The starting design was a nanobody (VHH) modelled against a helical surface of a MerR family transcriptional regulator from Actinomycetota.

Target sequence: MSRKDDARTFLISVAAELAGMHAQTLRTYDRLGLVSPQRTSGGGRRYSQHDVDLLREVQRLSQDEGVNLAGIKRIIELTNQVEALQARVAELSAEVEQLRKPSTALVLWQPGARRAR

Starting design: EVQLVESGGGLVQPGGSLRLSCAASGFDSIFYSYSWVRQAPGKGLEWVATIGGLGAYTFYVDSVKGRFTISRDNAKKSLYLQMNSLRAEDTAVYYCARRKLVDLIPGDLDAIDHRGQGTLVTVSS

In silico complex, binder last:
Amino acid sequence: MSRKDDARTFLISVAAELAGMHAQTLRTYDRLGLVSPQRTSGGGRRYSQHDVDLLREVQRLSQDEGVNLAGIKRIIELTNQVEALQARVAELSAEVEQLRKPSTALVLWQPGARRAR
Amino acid sequence: EVQLVESGGGLVQPGGSLRLSCAASGFDSIFYSYSWVRQAPGKGLEWVATIGGLGAYTFYVDSVKGRFTISRDNAKKSLYLQMNSLRAEDTAVYYCARRKLVDLIPGDLDAIDHRGQGTLVTVSS
């Protein structure tokens, strides 16, 4: 997404409406570290679209699948760890490909198609 | 169960552009990563791009870097592939694919647990 689209944020009242929750619930989730929005210089909460998407998913896990808040927090933490590991694996895989191909290749190094595994 | 439906394929001249769309129906979760994969005539499946769920990061096969952009709209449960500067070698059936939740290699085809029926992209000379 472009920087313009990614910069859009919502006041807590709008975010609560979009997520189908009361604003007090959003404040509670922030206090618990479950979904934490950015703050303005005046201390007001600003929710990104990503935060709203996450709020909707928290509601679905709680209401539709019956996961308690401690479980939902753990799911988010583990998902973040998986995504960080995915990024690290991609970095290390690229480094390994560079080390293997330039030193032993019978073929000139070519950026492109070499990352499909 | 999740269903993935691709659209937006067609015939285009070299140098042209297309935008592929993928609609997810059924159960959807922002925790899943999604990919585009393609199959050229007479060839095996090739990974094209992956987009992460929470971190919104992207990965591309080197042959499409700078030309293709993967994106997602979680509110619309949609995945997109903007394809610019198309070449004859991009001719393929393109599939939208959901990846297993624990999937550490963005280009690993074995991590795909669901895919659509595909949309044909033909780049004619």
């Amino acid at each position: 997404m472009s920087r313009k689209d990614d910069a859009r944020t919502f006041l807590i009242s709008v975010a609560a409406e979009l997520a189908g929750m009361h604003a007090q619930t959003l404040r509670t989730y922030d206090r618990l570290g479950l979904v934490s929005p950015q703050r303005t210089s005046g201390g007001g909460r600003r929710y990104s679209q990503h935060d709203v998407d996450l709020l909707r998913e928290v509601q679905r896990l709680s209401q539709d699948e019956g996961v308690n808040l401690a479980g939902i927090k753990r799911i988010i933490e583990l998902t973040n760890q998986v995504e960080a590991l995915q990024a690290r694996v991609a970095e290390l895989s690229a480094e390994v490909e560079q080390l293997r191909k330039p030193s032993t290749a019978l073929v000139l190094w070519q950026p492109g198609a070499r990352r499909a595994r | 169960e999740v269903q993935l439906v691709e659209s937006g394929g067609g015939l285009v001249q070299p140098g042209g552009s297309l935008r592929l769309s993928c609609a997810a129906s059924g159960f959807d979760s922002i925790f899943y990563s999604y990919s585009w994969v393609r199959q050229a005539p007479g060839k095996g499946l090739e990974w094209v791009a992956t987009i992460g769920g929470l971190g919104a990061y992207t990965f591309y096969v080197d042959s499409v870097k700078g030309r293709f952009t993967i994106s997602r709209d979680n509110a619309k449960k949609s995945l997109y592939l903007q394809m610019n500067s198309l070449r004859a070698e991009d001719t393929a059936v393109y599939y939208c694919a959901r990846r297993k939740l624990v999937d550490l290699i963005p280009g690993d085809l074995d991590a795909i647990d669901h895919r659509g029926q595909g949309t044909l992209v033909t780049v004619s000379s």

All structures and effects on binding described here came from computation, not experiment. Residues are numbered sequentially along each chain, not by an antibody scheme.

In the binder's CDR1, S29 hydrogen-bonded to target E57, I30 rested on target D53, L54 and E57, and F31 lay among target L54, E57, L61, I75, I76 and T79. In CDR2, the binder's own L54 made backbone hydrogen bonds with target H50 and E83, while Y57 covered target E83 and F59 met target A87 and A90. CDR3 contributed a backbone hydrogen bond from D103 to target Q86 and packing between L104 and target L85. Framework residue N74 hydrogen-bonded to target D53. Each variant was compared with the baseline, the best design up to that point.

## Variant 1: S33N

Binder S33, in CDR1, only grazed target Q86. After its substitution with asparagine, the binder showed a loss in predicted affinity relative to the starting design, which remained the baseline. The variant could not be placed reliably on the target, so its contacts offered no explanation.

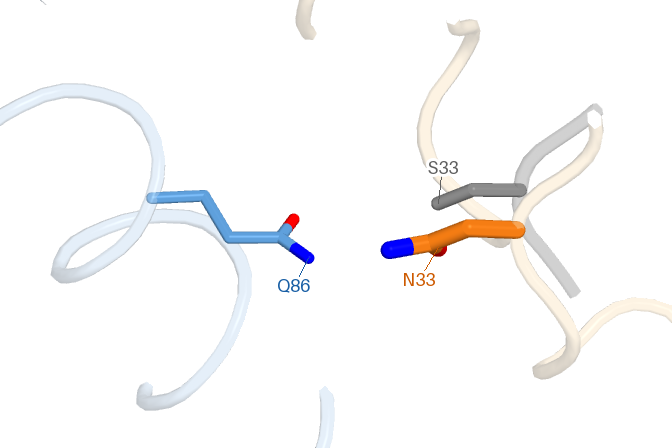
S33N near target Q86, with the old side chain in gray, the new one in orange and the target residue in blue. These views use one predicted model apiece and draw its polar contacts as dashes; the text goes by what most predictions agree on, which may be fewer bonds.

## Variant 2: I30F

Phenylalanine replaced the CDR1 isoleucine that rested on target D53, L54 and E57. The substitution appeared to leave predicted affinity lower, and I30 was retained. No dependable pose emerged, although a rigid ring may have fitted poorly where a smaller, branched side chain had sat.

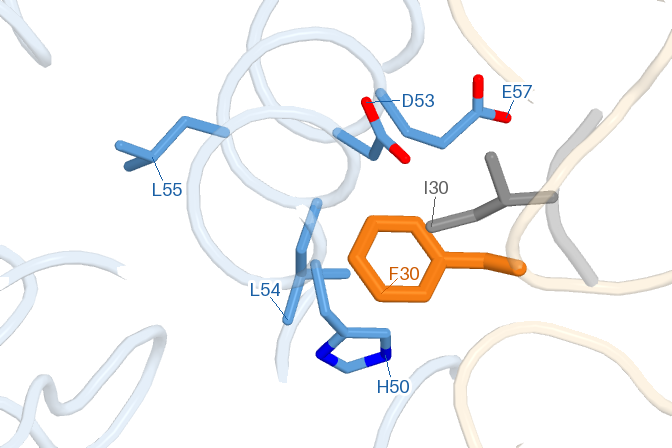
I30F laid onto the earlier design's pose, with target H50, D53, L54, L55 and E57.

## Variant 3: G55Q

Binder G55, in CDR2, made only marginal contact with target E83 and was changed to glutamine. The computed verdict was an improved binder, and G55Q entered the baseline.

Q55 hydrogen-bonded to target N80, packed against target E83 and made a backbone hydrogen bond with it, while binder L54 ceased to pack on that glutamate. The gain probably came from an amide side chain long enough to reach a polar partner unavailable to glycine.

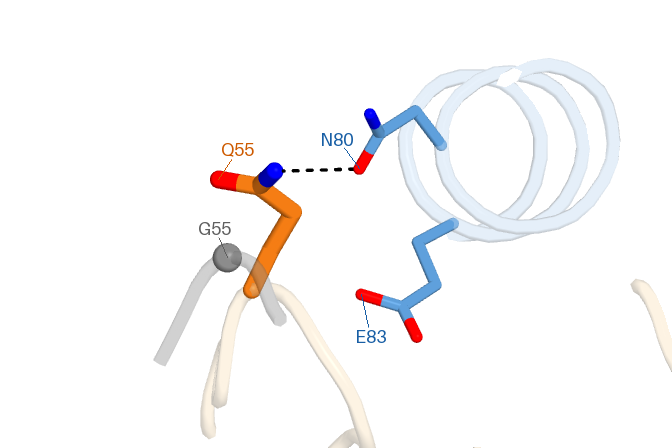
G55Q with target N80 and E83.

## Variant 4: D103L

Leucine replaced D103 in CDR3, which had a backbone hydrogen bond with target Q86. Modelled binding worsened, and the aspartate stayed. The variant's position on the target was uncertain. Because leucine offers the same backbone groups, the aspartate side chain may have mattered indirectly, perhaps by supporting the loop's shape.

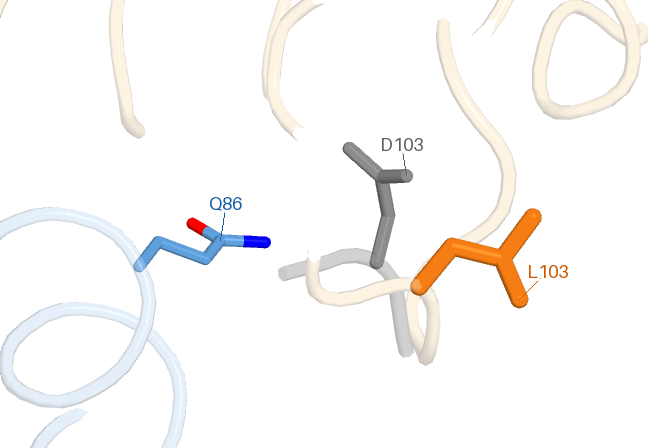
D103L with target Q86.

## Variant 5: F31Y

The ring of binder F31, in CDR1, lay against target E57, L61, I75, I76 and T79. After F31Y, predicted affinity fell below that of the baseline, which was kept.

Y31 gained a hydrogen bond to target E57 but no longer packed on target L61 or I76. Elsewhere, binder S29 lost its bond to target E57 and binder L104 left target L85, although binder P106 reached target A90. The added hydroxyl seemed to unsettle the ring in a largely hydrophobic patch.

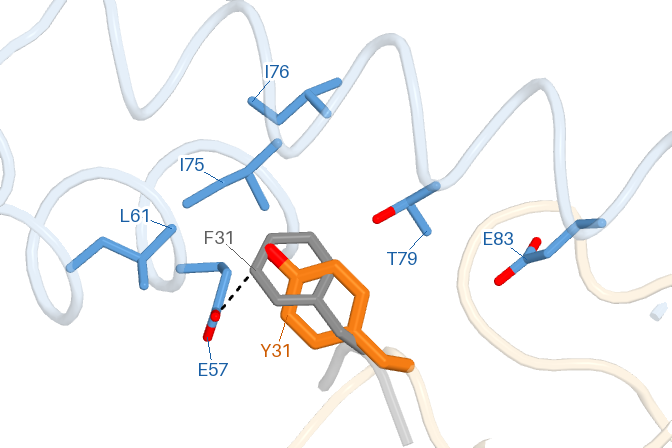
F31Y among target E57, L61, I75, I76, T79 and E83.

## Variant 6: F27K

Binder F27, in CDR1, brushed target E65 and was exchanged for lysine. This seemed to leave predicted affinity about where it was, and the substitution was not carried forward. K27 found no lasting target contact, suggesting that a positive charge near a peripheral glutamate was not enough to secure a salt bridge.

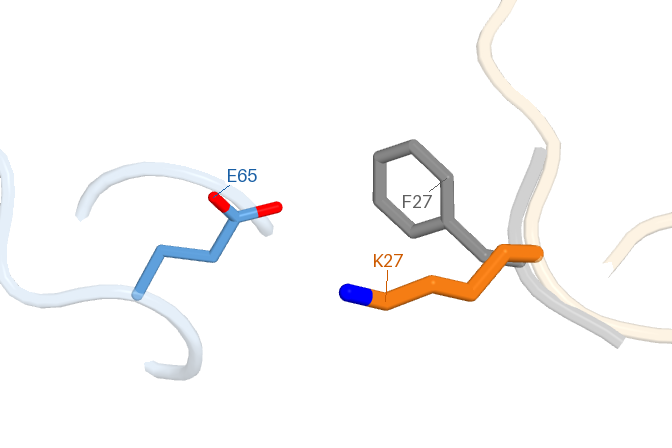
F27K with target E65.

## Variant 7: Y57L

Leucine replaced the CDR2 tyrosine that lay over target E83 and A87. The prediction was a roughly equivalent binder, and the baseline kept Y57. L57 only skimmed the same residues, so the aromatic packing here apparently contributed little.

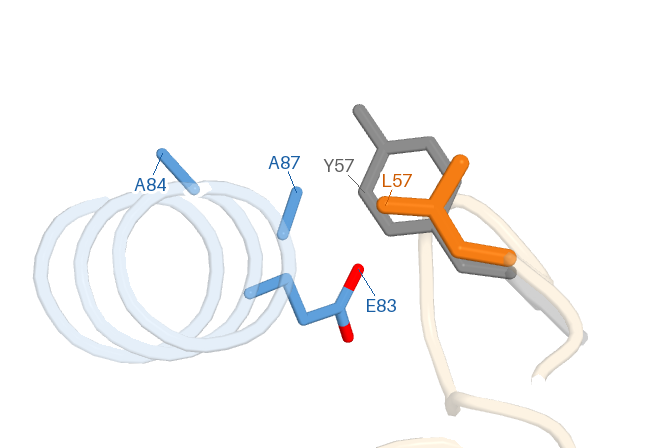
Y57L with target E83, A84 and A87.

## Variant 8: I30H

Histidine was placed at binder position 30, where isoleucine contacted target D53, L54 and E57. Predicted binding worsened sharply, and I30 stayed. No reliable pose was obtained. Histidine may have combined the awkward ring shape of phenylalanine with a polarity ill suited to target L54.

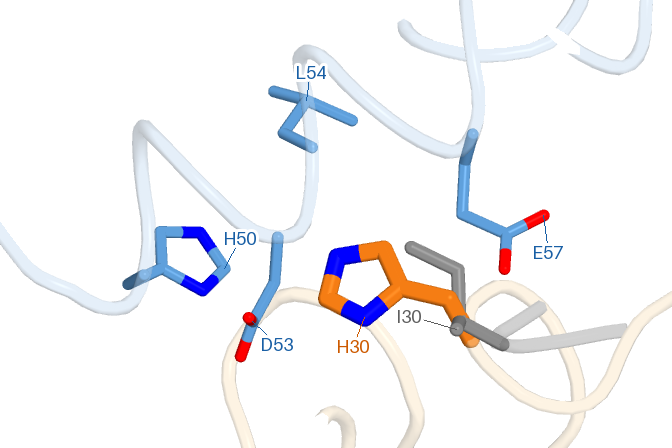
I30H with target H50, D53, L54 and E57.

## Variant 9: G52T

Binder G52, in CDR2, had no consistent contact with the target. After its change to threonine, the binder showed a gain in predicted affinity, and G52T joined G55Q in the baseline.

T52 both hydrogen-bonded to target E83 and packed against it. A short side chain bearing a hydroxyl probably filled unused space while supplying a donor to the carboxylate.

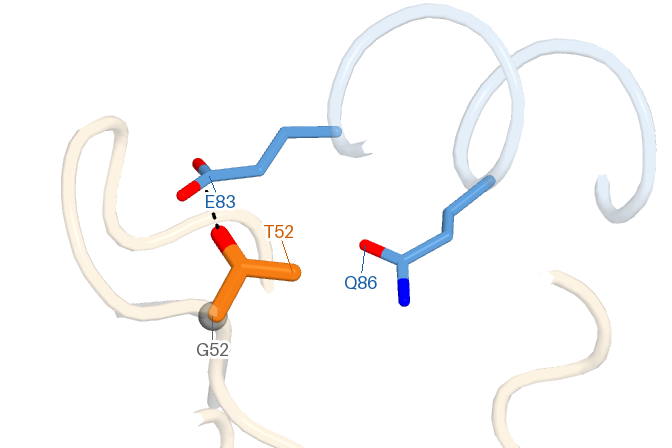
G52T with target E83 and Q86.

## Variant 10: F59E

Glutamate replaced F59 in CDR2, whose ring spanned target Q86, A87 and A90. The substitution appeared to lower computed affinity and was set aside.

E59 kept only the packing on target A90, and a new contact between binder F27 and target R60 did not compensate. The small nonpolar surface formed by the alanines likely suited a flat ring better than a charged group that favors water.

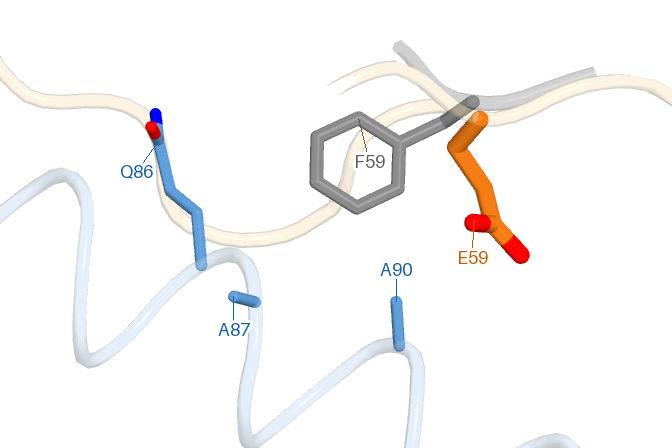
F59E with target Q86, A87 and A90.

## Variant 11: D28W

Binder D28, in CDR1, had a backbone hydrogen bond with target R60 and was changed to tryptophan. The variant was predicted to be an improved binder, so the baseline now carried D28W, G52T and G55Q.

W28 made no persistent target contact, and the bond to target R60 was gone. The contacts therefore did not explain the gain; an effect on loop conformation was one untested possibility.

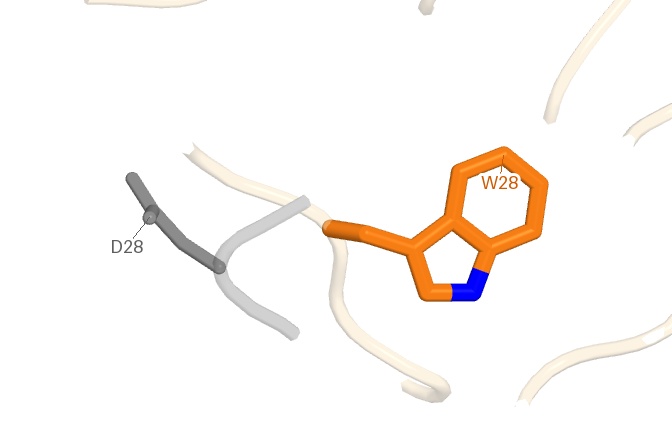
D28W, with the old binder laid onto the new pose and no target residue close enough to be drawn.

## Variant 12: F31H

Histidine replaced binder F31, which was nestled among target L54, E57, L61, I75, I76 and T79. Binding worsened in the model, and F31 was retained.

H31 hydrogen-bonded to target E57 and T79 and preserved much of the packing, but lost target L54 and L61. As with tyrosine, new polar bonds apparently failed to repay the loss of hydrophobic contact.

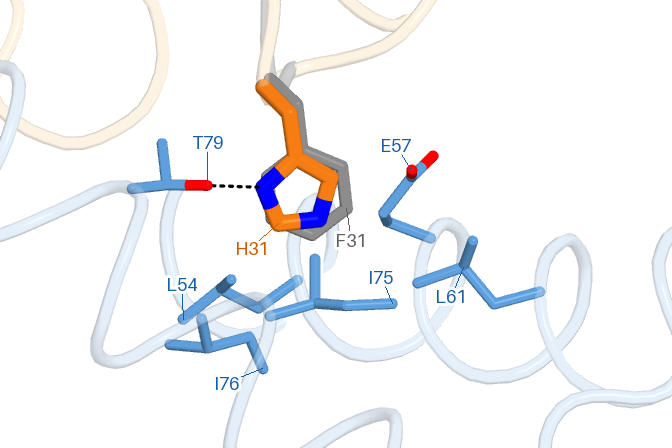
F31H among target L54, E57, L61, I75, I76 and T79.

## Variant 13: L54V

Binder L54, in CDR2, packed against target I76 and T79 and made backbone hydrogen bonds with target H50 and E83. After it was shortened to valine, the binder lost predicted affinity, and the baseline was unchanged.

V54 preserved the backbone bonds and the contact with target T79 but fell short of target I76. Leucine's extra reach toward this nonpolar partner probably mattered.

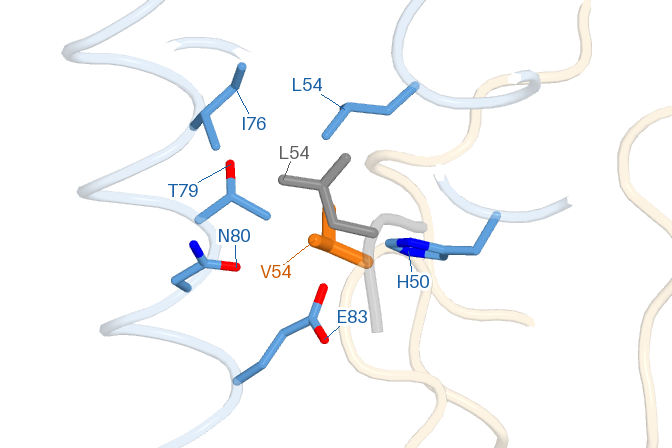
Binder L54V with target H50, L54, I76, T79, N80 and E83.

## Variant 14: L54T

The same binder leucine, resting on target I76 and T79, was changed to threonine. This appeared to leave predicted affinity far lower, and leucine stayed.

T54 packed instead on target H50 and E83 and hydrogen-bonded to the latter, losing the backbone bond to the former. Binder Q55 lost its interactions with target N80 and E83, while binder Y57 gained contact with target A84. Threonine resembles valine in size, so the larger penalty plausibly arose from its hydroxyl engaging target E83 at the expense of binder Q55.

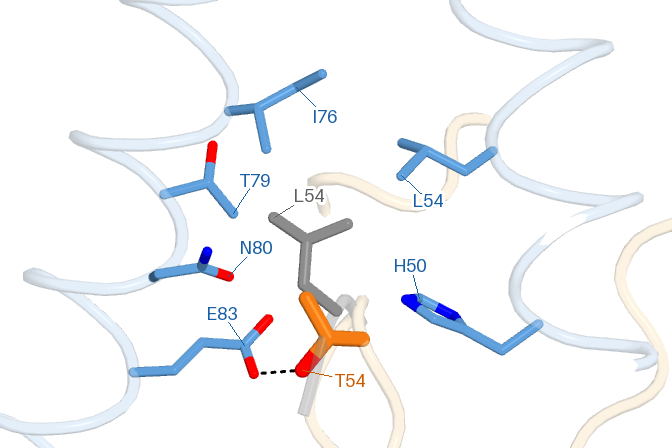
Binder L54T with target H50, L54, I76, T79, N80 and E83.

## Variant 15: T52K

Lysine replaced binder T52, which hydrogen-bonded to and packed against target E83. The computed verdict was a severely impaired binder, and T52 was kept.

Despite its opposite charge, K52 did not pair with that glutamate, instead bonding to and packing on target Q86. Binder G53 lost its backbone bond to target E83 and binder F59 lost contact with target Q86, although binder L54 gained packing on target H50. Lysine was probably too long for the space that threonine occupied.

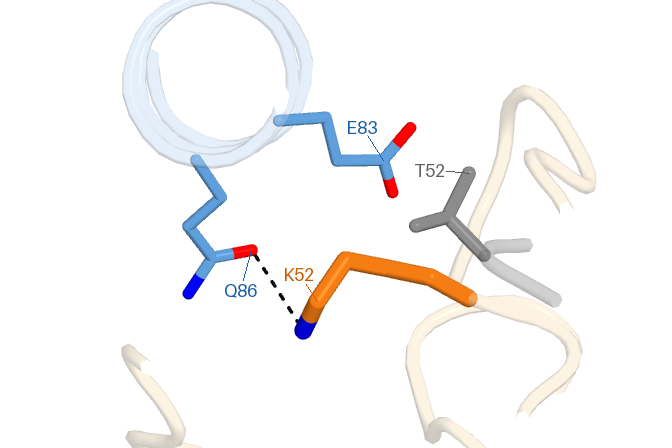
T52K with target E83 and Q86.

## Variant 16: S33R

Binder S33, in light contact with target Q86, was changed to arginine. Predicted binding held roughly level, and the baseline kept serine.

R33 made only glancing contacts with target T79, V82, E83 and Q86, while binder D103 gained a hydrogen bond to target Q86. These apparently brought no net benefit. The tolerance of arginine also argued against bulk alone as the cause of the S33N result.

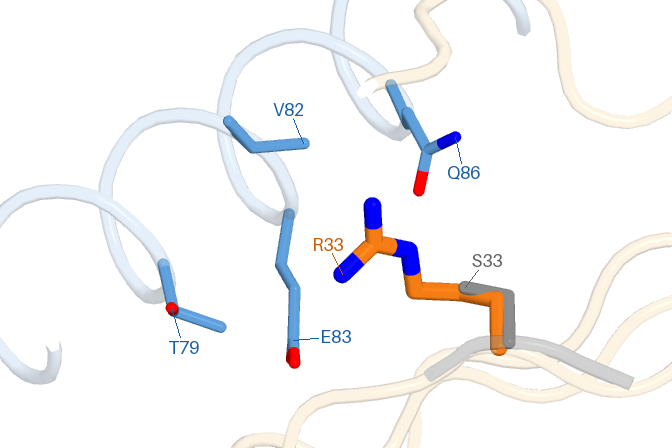
S33R with target T79, V82, E83 and Q86.

## Variant 17: I30T

Threonine replaced binder I30, which sat against target D53, L54 and E57. After this substitution, computed affinity dropped relative to the baseline, and isoleucine was retained.

T30 packed only on target E57. Both residues branch at the beta carbon, so branching alone seemed insufficient. Together with I30F and I30H, this suggested a preference for a medium-sized aliphatic side chain.

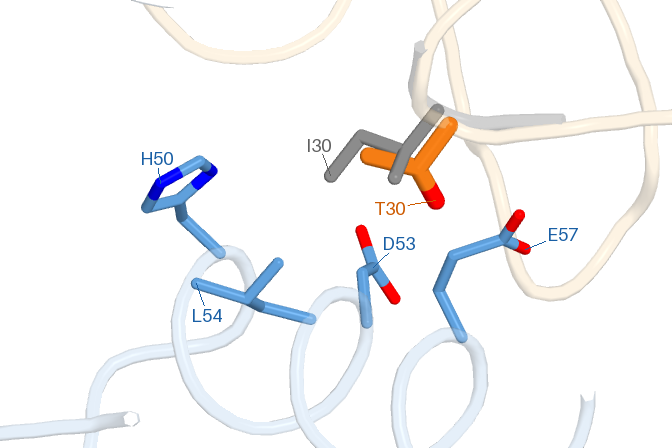
I30T with target H50, D53, L54 and E57.

## Variant 18: S29A

Binder S29, the CDR1 residue hydrogen-bonded to target E57, was changed to alanine. The substitution seemed to leave predicted affinity lower and was not adopted. A29 barely reached target E57 and R60. Since alanine is serine without the hydroxyl, the missing hydrogen bond was the likeliest cause.

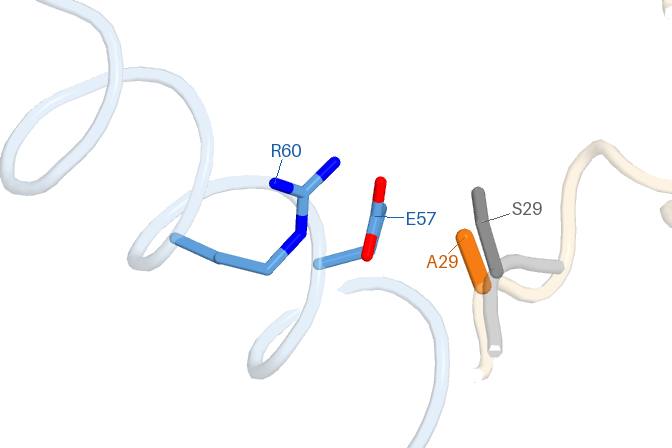
S29A with target E57 and R60.

## The final design and the target's preferences

The best design carried D28W, G52T and G55Q. Its predicted binding was far better than that of the starting design, and its interface was modelled with moderate confidence.

Final design: EVQLVESGGGLVQPGGSLRLSCAASGFWSIFYSYSWVRQAPGKGLEWVATITGLQAYTFYVDSVKGRFTISRDNAKKSLYLQMNSLRAEDTAVYYCARRKLVDLIPGDLDAIDHRGQGTLVTVSS

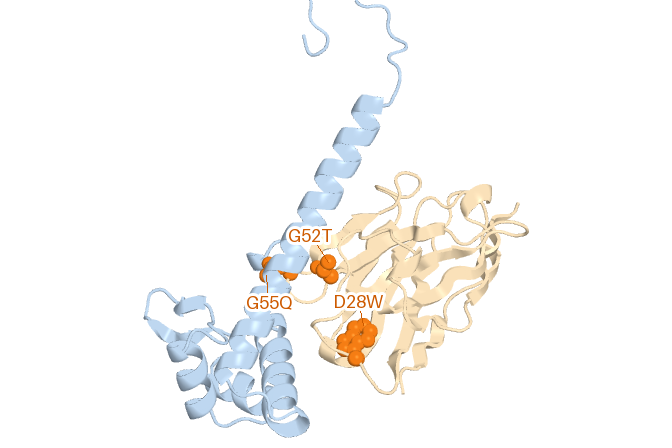
The whole final complex, with the target in pale blue, the binder in pale orange and the side chains that differ from the start as orange spheres.

In CDR1, the predictions favored a serine hydroxyl at position 29 for target E57, aliphatic isoleucine at 30, and nonpolar phenylalanine at 31 for the patch around target L54, L61, I75 and I76. Tryptophan was preferred to aspartate at binder position 28, for reasons the contacts left open.

In CDR2, they favored hydrogen bonds centered on target E83, supplied by a compact threonine at 52 and by backbone bonds at binder positions 53 to 55, with glutamine at 55 also reaching target N80. Alongside these, they favored a leucine at 54 long enough to meet target I76 and an aromatic ring at 59 over target Q86, A87 and A90. In CDR3, aspartate was preferred to leucine at 103, beside target Q86.

Binder positions 27 and 57 tolerated the substitutions tried, and 33 accepted arginine but not asparagine. The predictions weighed against rings or a small polar residue at binder position 30, polar rings at 31, shorter side chains at 54, a long lysine at 52 and an acid at 59. Overall, they favored new hydrogen bonds where glycine had left room, and disfavored those gained at the cost of existing hydrophobic packing.